Target, an SseB N-terminal domain-containing protein from Nocardiaceae (possibly one domain of it): MSDADGRGILRGEIAAFYAGFGQAEALQAAFRQAALFVPVTDDERISTSQVGGVDWLCAFTSIEEYARYMTARGYLAEDGIEADREYRYHTLSGWRLLDYAESCKQPTGIAVDIVGSTPMAFPPEVTE

Starting minibinder, 67 residues: DKLEKKAIKFLKELKKLMEKNPKVGRLVKAYFGQFKYYAKKYKLSEKESAKLLIIFLEFILEIAKHI

The site is largely nonpolar. The binder's helix 2 lies along target F17, Y18 and A24 to Q28, and against the stretch from P119 to A121. Helix 3 covers target V51, V54, W56, A111 and I114, then follows the tail from P123 to E128. All structures here are models, and computation, not experiment, decides whether a swap strengthens, weakens or maintains binding. Each mutant is compared with the parent, the best design so far.

What happens with Q to M at position 34, E to T at 58 and I to A at 63?

Prediction: The modelled interaction gets stronger. M34 keeps the glutamine's packing on target F17, L27 and M120, without its hydrogen bond to the A121 backbone. T58 settles against target G52, while A63 only grazes P119. Methionine plausibly suits its greasy surroundings, but no swap can be credited alone. This mutant becomes the parent.

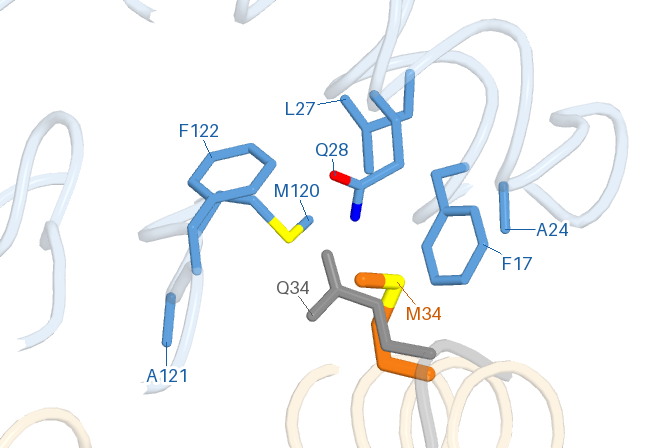
Q to M at position 34 near target F17, L27, M120 and A121, with the old side chain gray, the new one orange and target residues blue. Only one of the repeated predictions is pictured each time, with dashes for its possible hydrogen bonds; some don't hold up in repeat predictions, and the text doesn't count them.

How about A to I at position 30, E to K at 48 and L to M at 52?

Prediction: This mutant scores below the parent. I30 and M52 keep their predecessors' partners. K48 removes a like-charge pairing with target E128 but forfeits a hydrogen bond to its backbone. Binder M34 and Y37 also lose contacts, so the cause is unclear.

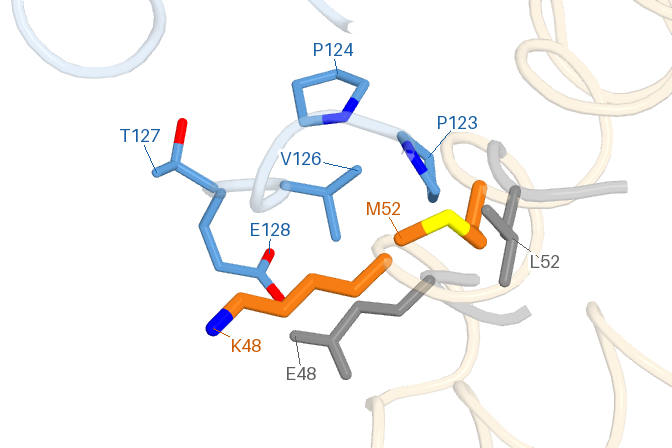
E to K at position 48 and L to M at 52, beside target P123 and V126 to E128.

What does M to Y at position 34 do?

Prediction: It is very harmful. The tyrosine touches target F17 and A24 and hydrogen-bonds to Q28, but leaves L27 and M120, while binder Y38 loses its own bond to Q28. Among these neighbors, the ring seems unable to sit where methionine does.

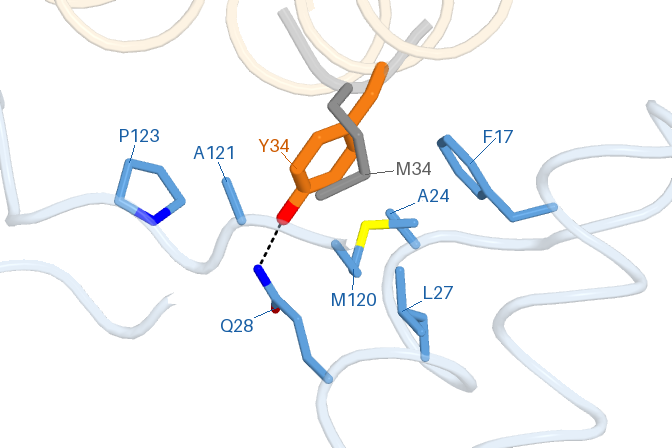
M to Y at position 34, with target F17, A24, L27, Q28 and M120.

Does L to I at position 27 matter?

Prediction: The mutant binds worse in the model. Both side chains rest on target Y18 and P119, so the contacts offer no explanation. Isoleucine branches nearer the backbone and may suit the helix less well.

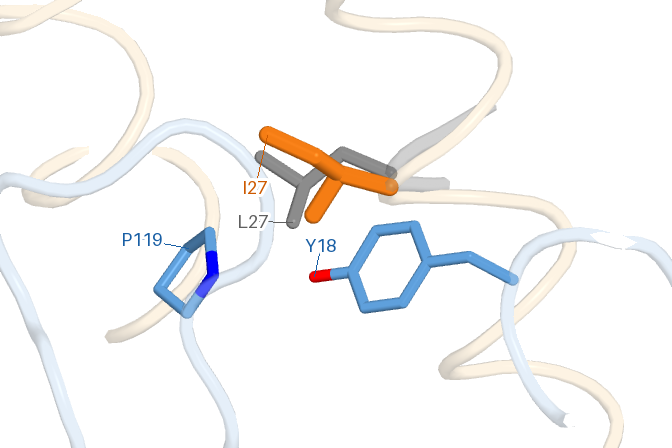
L to I at position 27, beside target Y18 and P119.

What follows from M to R at position 34?

Prediction: The modelled interaction gets much weaker. Arginine keeps the packing on target F17, L27 and M120 and even bonds to the A121 backbone. Placing a charge among nonpolar groups probably costs more than that bond repays, and binder Y37 and Y38 lose contacts with target Q28.

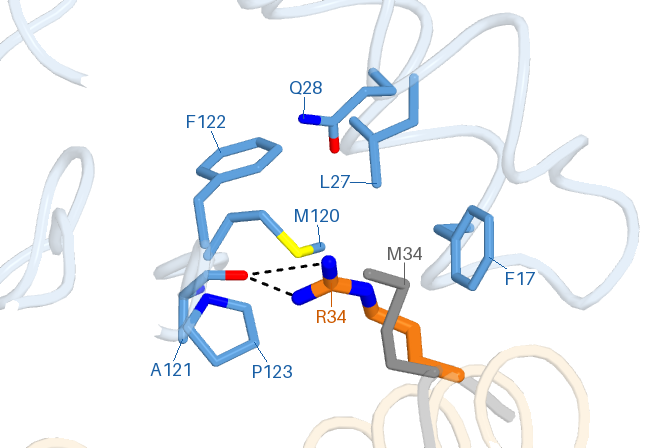
M to R at position 34, among target F17, L27, M120 and A121.

And E to G at position 48, in helix 3?

Prediction: This swap is harmful. Glutamate lies against target V126 and T127 and bonds to the E128 backbone, whereas glycine hardly reaches the tail. Those contacts apparently outweigh the repulsion from target E128, and glycine may also loosen the helix.

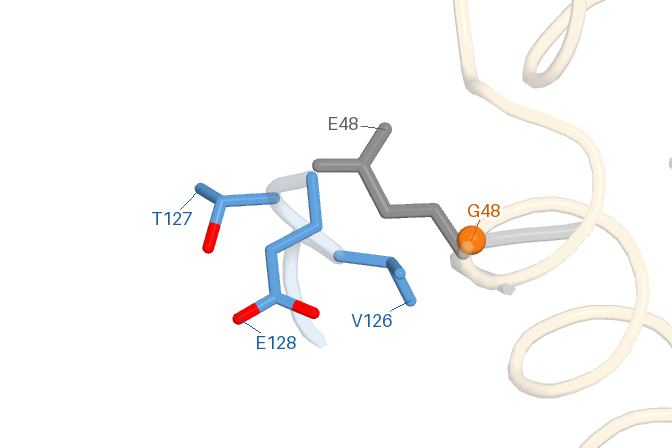
E to G at position 48, along target V126, T127 and E128.

How does F to V at position 59 fare?

Prediction: It underperforms in silico. Phenylalanine spans target W56, A111, I114, P119 and A121, while valine reaches only W56 and A121. The smaller side chain likely leaves this hydrophobic pocket underfilled.

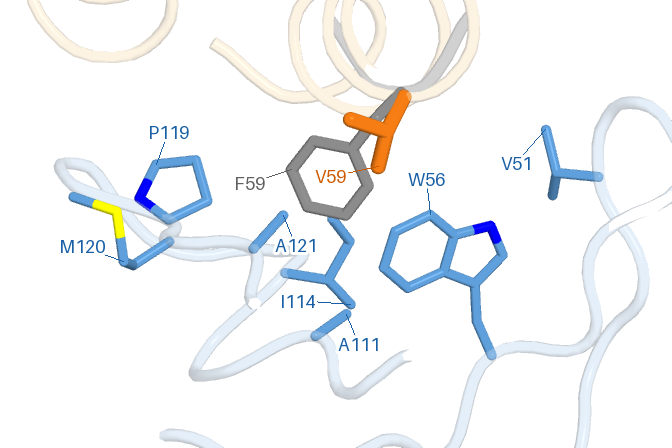
F to V at position 59, facing target W56, A111, I114, P119 and A121.

What about M to P at position 34 with F to L at 59?

Prediction: The pair scores far below the parent. P34 retains only target F17, and L59 keeps most of the ring's partners but misses P119. Proline tends to disrupt helices, making it the likelier culprit, though the effects are not separated.

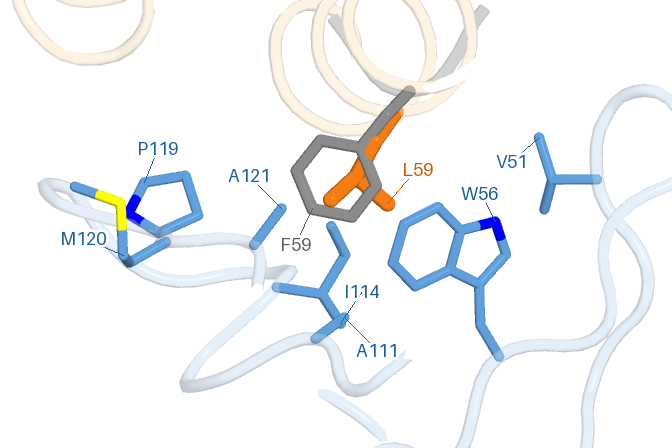
F to L at position 59, facing target W56, A111, I114, P119 and A121.

What comes of L to F at position 44, in a loop, with E to K at 48?

Prediction: Modelled binding is worse. F44 simply inherits leucine's contact with target V126, and K48 again gives up the bond to the E128 backbone. Neither mutant carrying this lysine benefits from the opposite charge, although both include other swaps.

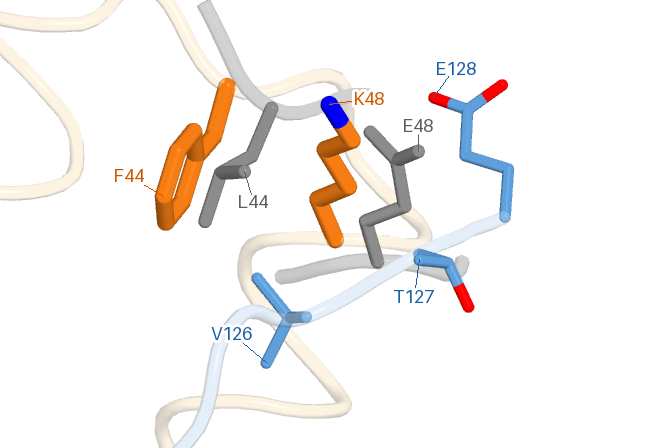
L to F at position 44 and E to K at 48, near target V126 to E128.

What is the effect of Y to V at position 37 and L to Q at 52?

Prediction: The mutant underperforms badly in silico, and the model cannot place it reliably on the target. In the parent, Y37 lies on target A24, E25 and Q28, and L52 on P123 and V126. Shortening one and making the other polar may undermine both helices' grip, but the new contacts are unknown.

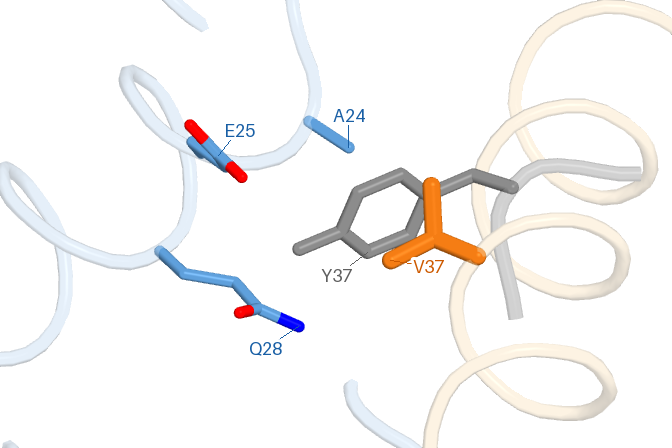
Y to V at position 37, with target A24, E25 and Q28.

Where does Y to N at position 31 lead?

Prediction: The swap is helpful. Asparagine keeps hydrogen bonds to the backbone of target P119 and A121 and still touches M120, while dropping the bond to M120 and the packing on A121. A compact amide may satisfy this exposed backbone with less crowding. N31 is carried forward.

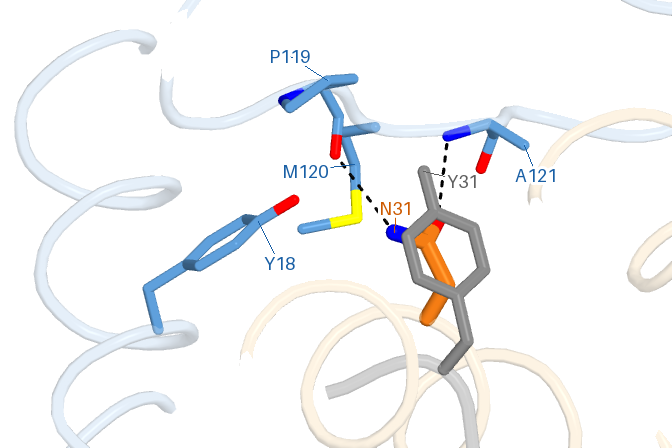
Y to N at position 31, against target P119, M120 and A121.

What if we combine Y to Q at position 37, T to E at 58 and H to Y at 66?

Prediction: Together they are harmless, scoring about level with the parent. Q37 trades target E25 for F17 and bonds to the backbone of G22 and A24. E58 only skims target V51 and G52, where threonine packs, and Y66 adds A72 to its contact with V115. The parent stays.

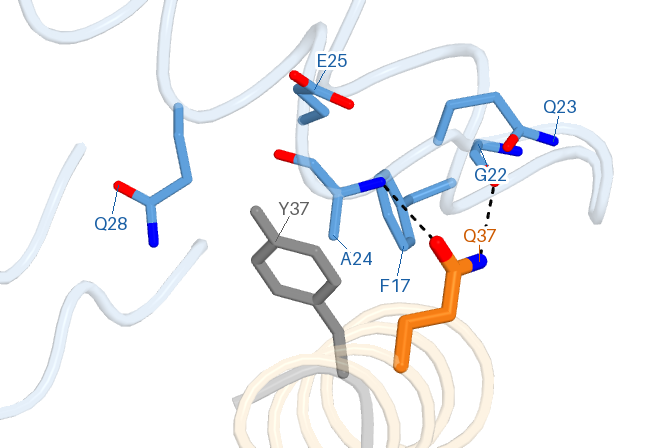
Y to Q at position 37, near target F17, G22, A24 and E25.

And Y to Q at position 37 by itself?

Prediction: The modelled interaction is essentially unchanged. Glutamine makes the same backbone bonds to target G22 and A24, while binder Y38 slips off target Q28 and P123. Gains and losses seem to cancel, and the parent keeps Y37.

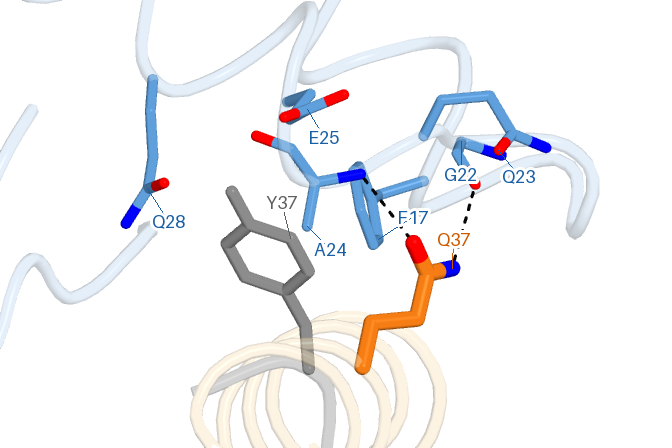
Y to Q at position 37 alone, with target F17, G22, A24 and E25.

How do K to E at position 47 and A to S at 63 compare?

Prediction: They score below the parent. K47 touches target E128, but E47 finds no lasting partner, perhaps because the acids repel. Binder K51 also loses target V126 and T127. S63 stays on target P119 and adds a bond to the I114 backbone, apparently too little to compensate.

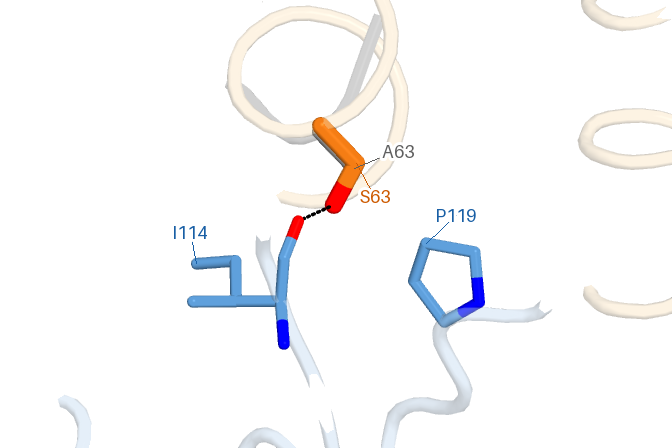
A to S at position 63, beside target I114 and P119.

What results from L to V at position 27, I to A at 55 and A to R at 63?

Prediction: The mutant is expected to bind far worse. V27 still touches target P119 and adds Y18. A55 abandons isoleucine's partners, target V54, W56 and P124, and meets only G52. R63 moves from target P119 to I114 and V115, bringing its charge near R73. Lost packing and repulsion could both contribute.

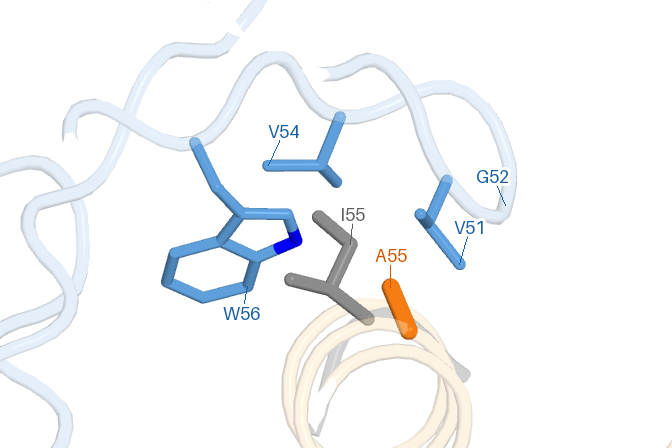
I to A at position 55 near target G52, V54 and W56, with the old binder overlaid on the new pose.

What happens when M to Y at position 34 accompanies Y to Q at 37?

Prediction: This mutant outperforms the parent in silico. Y34 keeps methionine's contacts with target F17, A24 and L27, adds M120 and F122, and hydrogen-bonds to Q28. Q37 bonds to the target backbone at G22 and A24, and binder K41 and Y42 gain bonds to target Q28.

Since Q37 alone is neutral, the gain appears to need Y34, the very swap that is so harmful when tyrosines occupy 31 and 37. The smaller N31, Q37 or both may make room for the ring. Both swaps enter the parent.

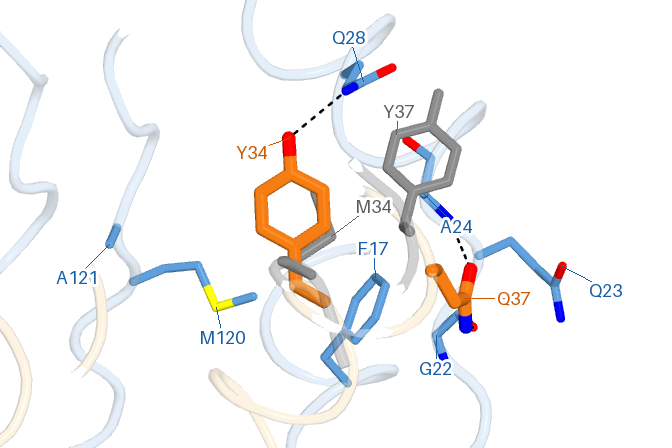
M to Y at position 34 and Y to Q at 37, among target F17, G22, A24, Q28 and M120.

What about K to Q at position 41 and Y to K at 42?

Prediction: Modelled binding holds about steady. Q41 keeps a hydrogen bond to target Q28 but loses the salt bridge to E25, and K42 makes no stable contact where tyrosine bonds to Q28. These peripheral polar contacts seem to count for little. The parent is retained.

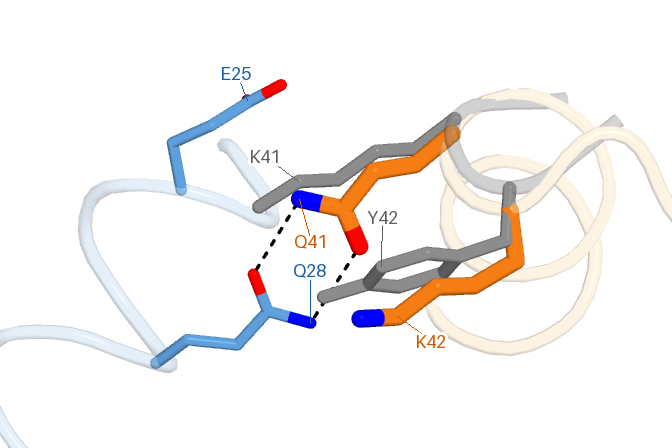
K to Q at position 41 and Y to K at 42, near target E25 and Q28.

How does the binder take R to L at position 26, I to D at 55 and I to H at 67?

Prediction: The modelled interaction weakens sharply. L26 stays on target Y18, but D55 leaves W56 and P124 for G52, and H67 lets go of P119. Binder E48, K51 and L52 all lose target V126. An acid facing a hydrophobic patch is a plausible cause, though it is not tested alone.

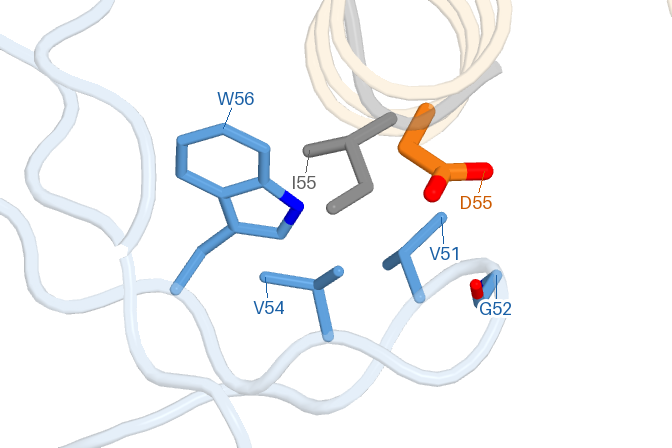
I to D at position 55 near target G52, V54 and W56, with the old binder overlaid on the new pose.

The best design carries N31, Y34, Q37, T58 and A63. Its modelled interface is confident, and it is predicted to bind far better than the start.

Its sequence: DKLEKKAIKFLKELKKLMEKNPKVGRLVKANFGYFKQYAKKYKLSEKESAKLLIIFLTFILEAAKHI

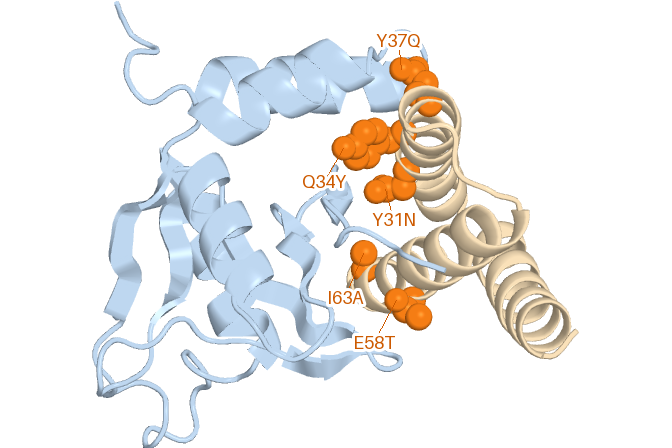
The whole final complex, with the target pale blue, the binder pale orange and side chains that differ from the start as orange spheres.

For this target, the predictions favor a hydrophobic core bordered by hydrogen bonds to the target's backbone. On helix 2, that means leucine at 27 against target P119 and a small amide at 31 for the backbone of P119 and A121. Position 34 needs an uncharged side chain covering target F17, L27 and M120: methionine serves, and tyrosine does better alongside N31 and Q37. Positions 41 and 42 appear tolerant.

On helix 3, the predictions favor phenylalanine at 59 in the pocket around target W56 and I114, isoleucine at 55 against W56 and P124, and leucine at 52 with glutamate at 48 along the tail. T58 and A63 fit, though neither is tested alone.

They disfavor arginine at 34, a tyrosine there with tyrosines at both 31 and 37, glycine at 48 and valine at 59. Evidence from combined swaps also argues against proline at 34, a tiny or acidic residue at 55, lysine at 48, glutamate at 47 and arginine at 63.